# Side-chain swaps in an antibody against a bacterial acylphosphatase

The antibody Fv covered a largely helical face of acylphosphatase from a Chitinophagaceae bacterium, along with the neighboring strands. All structures and binding effects were computed rather than measured, and may be mistaken.

Target: MPTIHLLIKGKVQGVFYRATAKEVAQALDLKGWVKNTKDGHVESIVSGSEKALQQYIEWCRKGPEKAIVNSINVTSIQEEKFDDFKVIRG

Starting Fv: VH: QVQLQQSGAELVRPGTSVKVSCKASGYTITKNPMEWIKQRPGQGLEWIGVIIPLLGFTNYNEKFRVKATLTADKSSSTAYMQLSSLTSDDSAVYFCARMGPDYWGQGTLVTVSA VL: DIVMTQAAPSVPVTPGESVSISCRSSKSLPPNFGLSFFFWFLQRPGQSPQVLIYRASKRFSGVPDRFSGSGSGTAFTLRISRVEAEDVGVYYCMQSLERPATFGSGTRLEIK

The two are predicted to dock like this:
Amino acid sequence: MPTIHLLIKGKVQGVFYRATAKEVAQALDLKGWVKNTKDGHVESIVSGSEKALQQYIEWCRKGPEKAIVNSINVTSIQEEKFDDFKVIRG
Amino acid sequence: QVQLQQSGAELVRPGTSVKVSCKASGYTITKNPMEWIKQRPGQGLEWIGVIIPLLGFTNYNEKFRVKATLTADKSSSTAYMQLSSLTSDDSAVYFCARMGPDYWGQGTLVTVSA
Amino acid sequence: DIVMTQAAPSVPVTPGESVSISCRSSKSLPPNFGLSFFFWFLQRPGQSPQVLIYRASKRFSGVPDRFSGSGSGTAFTLRISRVEAEDVGVYYCMQSLERPATFGSGTRLEIK
């Protein structure tokens, strides 16, 4: 399964981004994780079909209602196997 | 044999609204996004927006955020675009396309005339 | 918005010859994410656009191998070898890296 890394910059912490991203990823049958970064961004690694990944990326461009996404950096990475989609805290 | 069949040409008056349909066959729109693109006669192409029916999610080109409303009916596998407050600048051919975009509908001519 | 520039509005060609069509983007389109950042479309007279090339260089299903795409970063080229009469139409490049997706202004291929 293709695996991608996303770095999502903007006003994206403290706006329910990670919780909502988990709901979206689960609806798309995607596996991986999402977390806040120390420098104020959101980072995600996701694995799934190319069609599901394209939909996840499209949602991430906008995020939840209170998010302001300034940019998104998407990179293909080495395939990695995940059992579920997790919110990583701390 | 993916096919997108759009509704027929519309001749409408300024200030009214129009709703263009796009029926998908050979796949279902339930888990597949639909994009919409505008082409004025003899001119280039403009991206209007995308709908992801599974997520109840839309994303619009800011130029069209007030003009266009994208919806979908999963049971009939049909996407819709409503254009509101029509002016002559809205006269164009409008295409639906499966996200990529890869497969395109045949286009719907909308003519706004007083 | 990312501006896609097709400097040539038309390109005349003799049947059987090869031609190249150029497109430049105002922002670099990274090569490492190939999921749908750069496309070439053909719109034949009276028809809807059809995809020729996706991911800058991959031919879509059913597209003859005389069509090829190349380029990276900000500069992209569509090459058409052994041009045939059915290749007449307007060729558009498009980026989907950022929203709104944007198209070039088109390059008309004309048989002379």

Binder residues carry H: (heavy) or L: (light), and target residues have no prefix. Numbering is sequential along each chain. Each mutant was built on and compared with the best design so far, called the template.

## 1. H:Ile52Asn and H:Met99Leu

H:Ile52Asn with H:Met99Leu ranked about level with the starting template, which was kept. In CDR-H2, H:Asn52 traded packing against Gln55 and Glu58 for a hydrogen bond to Gln55. In CDR-H3, H:Leu99 kept Gln54, lost Glu58 and made a backbone hydrogen bond to Lys51. Polar gains may have offset lost packing.

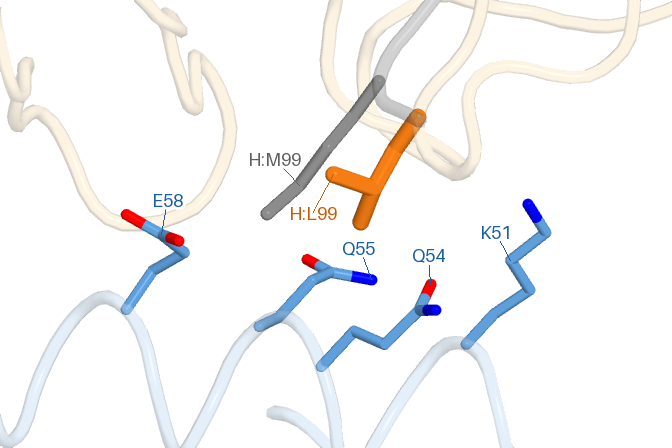
H:Met99Leu beside Lys51, Gln54, Gln55 and Glu58, with the old side chain gray, the new one orange and target residues blue. The close-ups each come from a single predicted structure, whose polar contacts are dashed; the description keeps to bonds found in a majority of the models.

## 2. H:Phe57His and L:Leu35Phe

Pairing H:Phe57His with L:Leu35Phe was predicted to be harmless, and the template stood. In CDR-H2, histidine preserved phenylalanine's contacts with Trp59 and Lys62, but not Glu58. In CDR-L1, the larger L:Phe35 pressed against Ile4, Glu50, Leu53, Gln54 and Ile57, which leucine had only grazed.

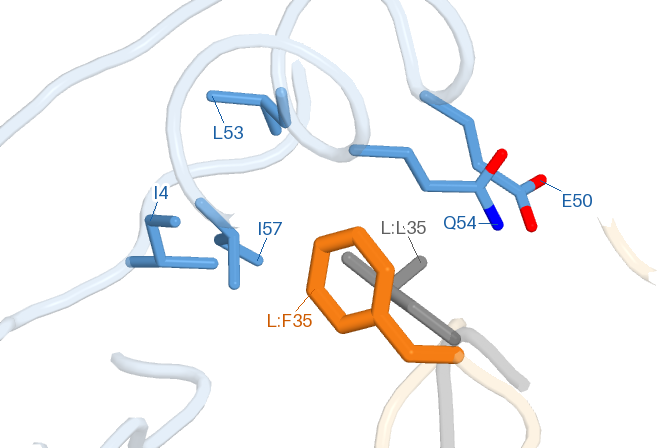
L:Leu35Phe among Ile4, Glu50, Leu53, Gln54 and Ile57.

## 3. L:Ser36Asp

L:Ser36Asp was predicted to bind far worse and was discarded. This CDR-L1 serine had no stable target contact, yet the mutant could not be placed reliably. The loop lay near Glu50, so an added carboxylate may have been repelled.

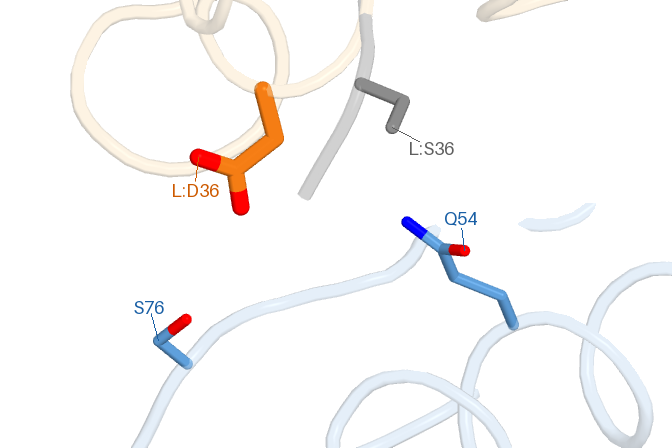
L:Ser36Asp, overlaid on the template's pose, with Gln54 and Ser76.

## 4. L:Phe33Ile

L:Phe33Ile ranked better and became the template. The CDR-L1 phenylalanine had rested against Ile4, Ile57 and Val74. Isoleucine instead lay against Ser76 and hydrogen-bonded to it through the backbone. The smaller side chain perhaps let the loop settle along this strand.

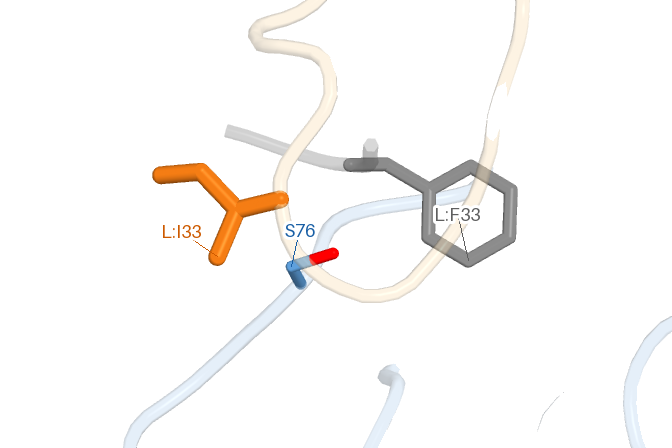
L:Phe33Ile near Ser76, with the old binder overlaid on the new pose.

## 5. L:Leu35Phe

On the new template, L:Leu35Phe alone left predicted binding about unchanged and was not retained. The ring reached Gln54 and Ile57 in place of Ile4, while L:Ile33 lost Ser76 and H:Asn59 lost Lys62. Extra bulk seemed to redistribute contacts without net benefit.

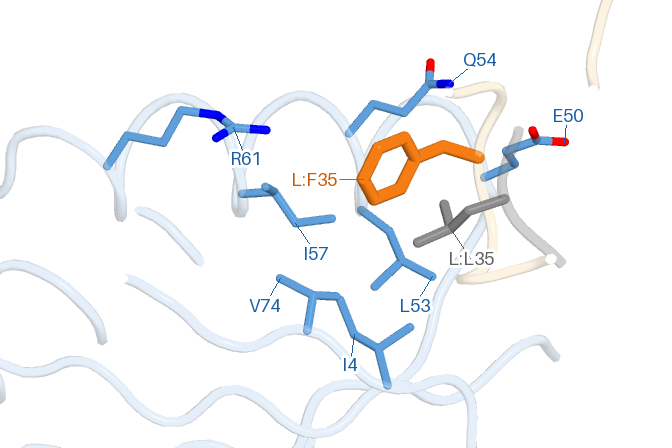
L:Leu35Phe with Ile4, Gln54, Ile57 and surrounding target residues.

## 6. H:Asn32Ala and L:Ile33Glu

The calculation strongly disfavored H:Asn32Ala with L:Ile33Glu, and both were dropped. In CDR-H1, a glancing contact with Lys51 became one with Gln55. L:Glu33 lost isoleucine's packing and backbone bond at Ser76, and H:Leu55 left Val24. A charge may suit the strand edge poorly, although the alanine could share the blame.

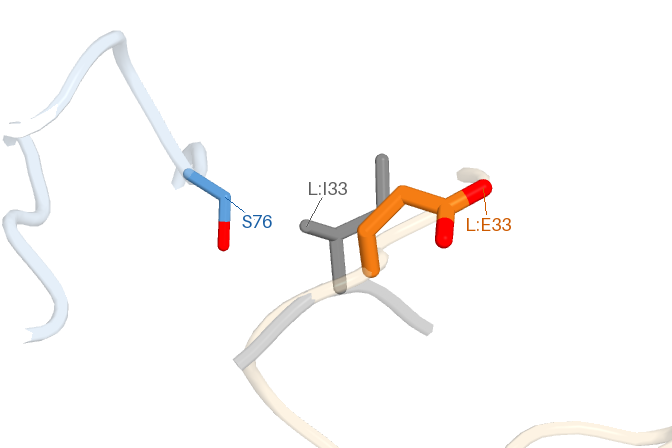
L:Ile33Glu beside Ser76.

## 7. H:Leu54Thr and L:Glu98Arg

H:Leu54Thr plus L:Glu98Arg was predicted to destabilize the complex and was set aside. In CDR-H2, leucine had brushed Ala27 and Leu28, whereas threonine reached only Ala27. The CDR-L3 swap reversed a charge at the fringe of Arg61, possibly adding repulsion. L:Ser96 gained a backbone bond to Arg61, but H:Lys31 lost its own to Gln55.

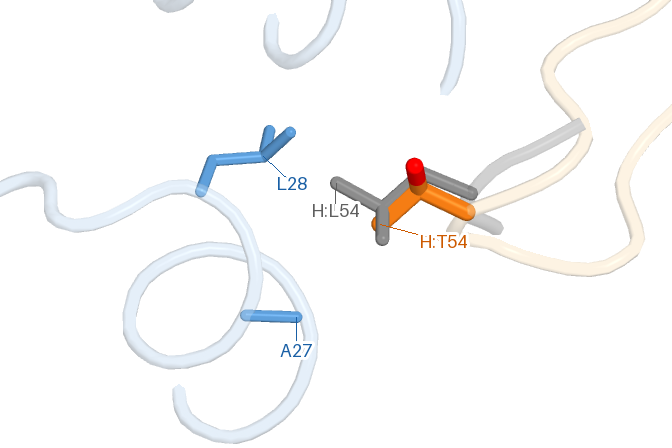
H:Leu54Thr beside Ala27 and Leu28.

## 8. L:Phe37Leu

L:Phe37Leu made no clear difference to the ranking, so phenylalanine stayed. Its faint contact from CDR-L1 to Val74 vanished, L:Leu35 shifted from Ile4 to Gln54, and H:Asn59 lost Lys62. The ring apparently contributed little in this template.

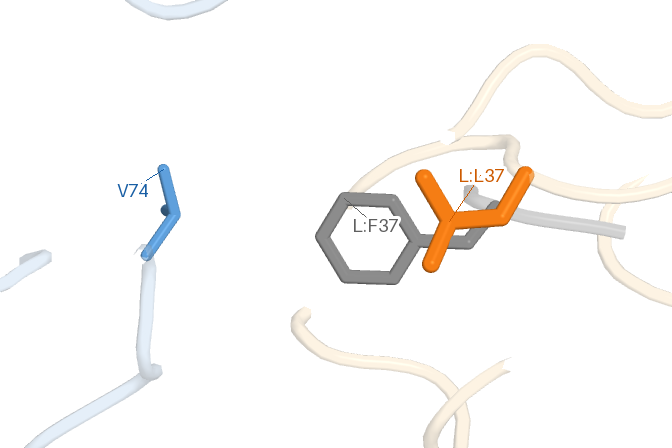
L:Phe37Leu near Val74.

## 9. H:Asn59Gln and L:Glu98Ser

With H:Asn59Gln and L:Glu98Ser, the Fv was predicted to bind much worse, leaving the template in place. In CDR-H2, asparagine had hydrogen-bonded to Glu58 and leaned on Lys62, but glutamine only skimmed them. L:Ser98, like glutamate, remained marginal to Arg61. The longer amide may have been mispositioned, though neither swap was tested alone.

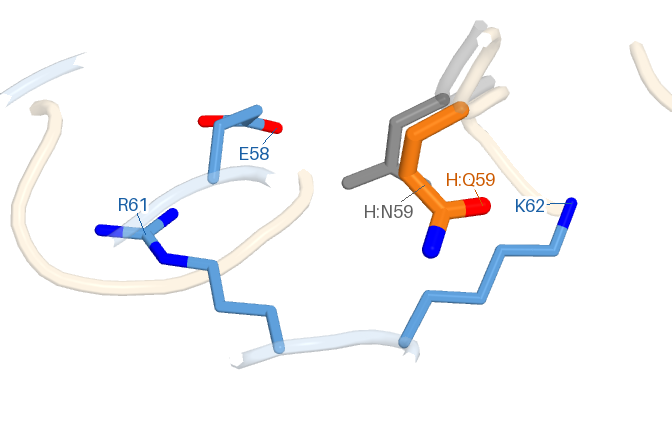
H:Asn59Gln with Glu58, Arg61 and Lys62.

## 10. L:Pro30Leu and L:Arg99Phe

L:Pro30Leu with L:Arg99Phe ranked far worse and was not kept. No dependable pose emerged. In CDR-L3, arginine had lain against Glu58 and Arg61, forming a salt bridge with Glu58 that phenylalanine cannot make. The proline only grazed Val74, but may have helped shape CDR-L1.

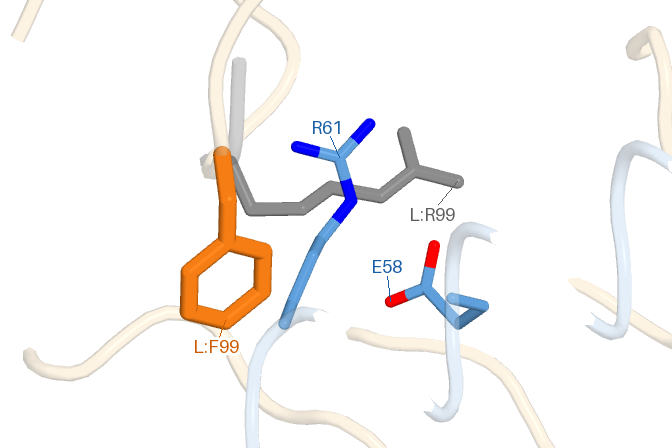
L:Arg99Phe, overlaid on the template's pose, with Glu58 and Arg61.

## 11. H:Phe57Leu and L:Gly34Ala

The swaps H:Phe57Leu and L:Gly34Ala were together predicted to be harmful and were dropped. Leucine still met Glu58, Trp59 and Lys62. In CDR-L1, glycine had skirted Pro2 and Glu50, whereas alanine took over the backbone bond to Ser76 from L:Ile33. L:Arg99 also lost packing against Glu58. Either the missing ring or a shifted loop could have been responsible.

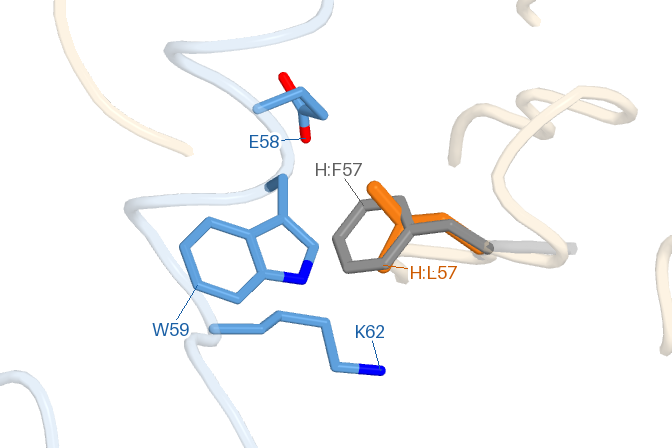
H:Phe57Leu against Glu58, Trp59 and Lys62.

## 12. H:Lys31Asn

H:Lys31Asn was disfavored by the calculation, and lysine was retained. Both residues made the same backbone hydrogen bond from CDR-H1 to Gln55, so the contacts did not explain the decline.

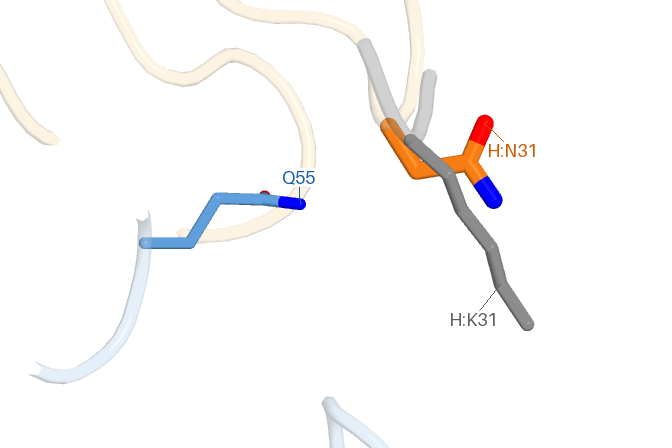
H:Lys31Asn beside Gln55.

## 13. H:Gly56Asp and L:Leu35Ile

H:Gly56Asp with L:Leu35Ile was predicted to bind better, and both entered the template. Neither glycine nor aspartate at the CDR-H2 position held a stable target contact. L:Ile35 kept leucine's contact with Ile4 and added Glu50 and Leu53, while L:Phe37 settled against Val74. The branched side chain plausibly fitted better between helix and strand, but its effect was not separated from the aspartate's.

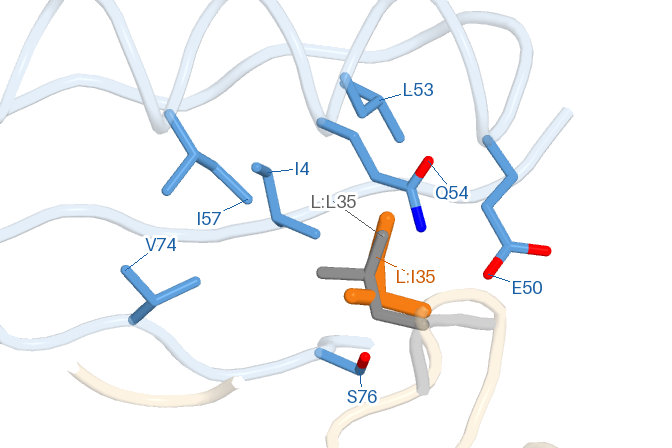
L:Leu35Ile with Ile4, Glu50, Leu53, Val74 and nearby target residues.

## 14. L:Leu97Asp

L:Leu97Asp was predicted to destabilize the complex severely and was discarded. The CDR-L3 backbone had hydrogen-bonded to Arg61, but the mutant adopted a different pose, bonding to Gln26 instead. An acid near Arg61 might seem complementary, yet it did not preserve the original arrangement.

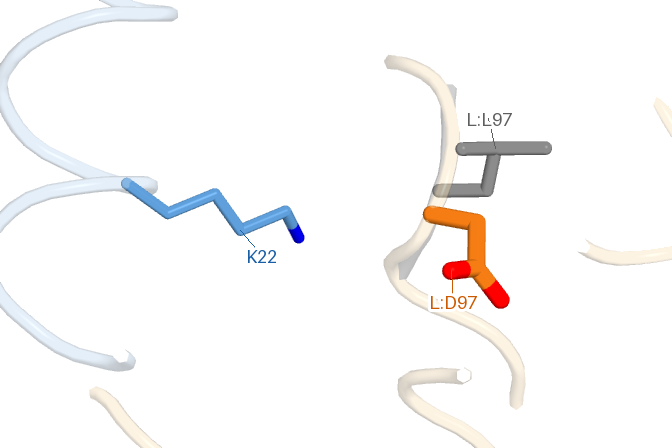
L:Leu97Asp near Lys22, with the old binder overlaid on the new pose.

## 15. H:Ile52Lys and H:Leu55Arg

Combining H:Ile52Lys and H:Leu55Arg ranked much worse, and the template was unchanged. The mutant had no reliable placement. Isoleucine had rested on Gln55 and Glu58, and leucine on the nonpolar Val24 and Leu28. Burying long, charged CDR-H2 side chains there was probably costly.

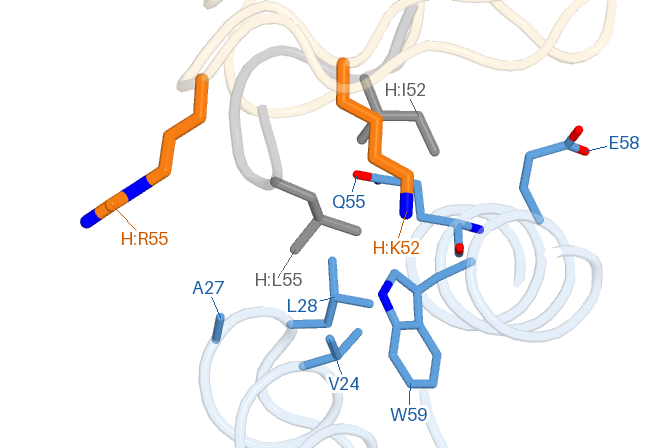
H:Ile52Lys and H:Leu55Arg, overlaid on the template's pose, with Val24, Leu28, Gln55 and Glu58.

## 16. L:Leu97Phe and L:Glu98Arg

L:Leu97Phe with L:Glu98Arg was predicted to bind worse and was not carried forward. Position L:97 kept its backbone bond to Arg61, and L:98 stayed peripheral. In CDR-L1, L:Ile35 gained Gln54, but the bond to Ser76 and packing against Val74 disappeared. The recurrence of L:Glu98Arg from mutant 7 suggested, without isolating it, a cost from positive charge near Arg61.

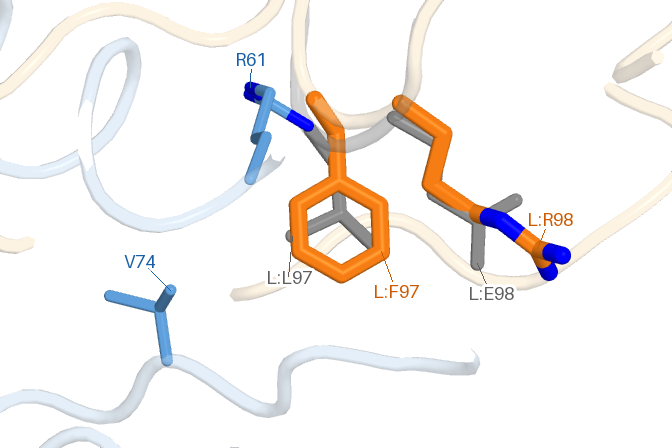
L:Leu97Phe and L:Glu98Arg with Arg61 and Val74.

## 17. H:Asn32Tyr and H:Phe57Asp

H:Asn32Tyr with H:Phe57Asp was strongly disfavored by the calculation and was dropped. Tyrosine lay against Lys51, which asparagine had only brushed. Aspartate formed a salt bridge with Lys62 but gave up the ring's packing against Glu58, Trp59 and Lys62. H:Met99 also lost Gln54, and L:Ile33 its bond to Ser76. The new contacts apparently could not repay these losses.

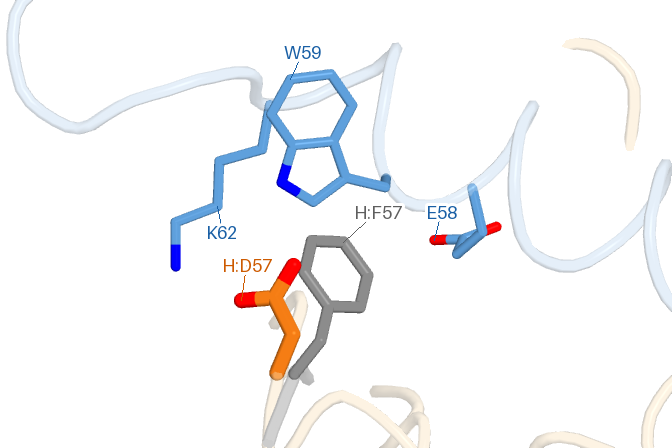
H:Phe57Asp with Glu58, Trp59 and Lys62.

## The final design

Mutant 13 was the best overall, carrying L:Phe33Ile, L:Leu35Ile and H:Gly56Asp. It ranked far better than the start, and its interface was modelled with confidence.

Final Fv: VH: QVQLQQSGAELVRPGTSVKVSCKASGYTITKNPMEWIKQRPGQGLEWIGVIIPLLDFTNYNEKFRVKATLTADKSSSTAYMQLSSLTSDDSAVYFCARMGPDYWGQGTLVTVSA VL: DIVMTQAAPSVPVTPGESVSISCRSSKSLPPNIGISFFFWFLQRPGQSPQVLIYRASKRFSGVPDRFSGSGSGTAFTLRISRVEAEDVGVYYCMQSLERPATFGSGTRLEIK

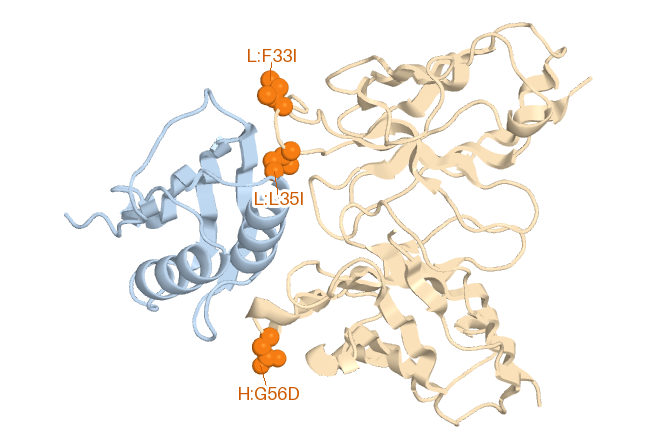
The final complex, with the target pale blue, the binder pale orange and side chains differing from the start as orange spheres.

## What the predictions favored

The helix running from Glu50 to Lys62 carried most of the modelled interface. Glu58 took a salt bridge from L:Arg99 and a hydrogen bond from the short amide of H:Asn59, with H:Val50 and H:Ile52 packed alongside. Glu50 paired with L:Arg55. Binder backbone bonded to Glu50, Gln55, Arg61 and Lys62. The predictions favored retaining this network, with nonpolar H:Leu55 over Val24 and Leu28 and a ring at H:57 against Trp59.

At the strands, they favored compact, branched hydrophobic residues in CDR-L1. The clearest evidence was isoleucine at L:33 beside Ser76, while isoleucine at L:35, against Ile4 and Leu53, was supported only as part of a pair. Phenylalanine at L:35 brought no gain.

The predictions argued against aspartate at L:36 or L:97 and asparagine at H:31. Paired swaps also cautioned against charges at L:33, H:52, H:55 and H:57, and against replacing L:Glu98 near Arg61. A new salt bridge or a larger contact surface was not enough by itself to improve predicted binding.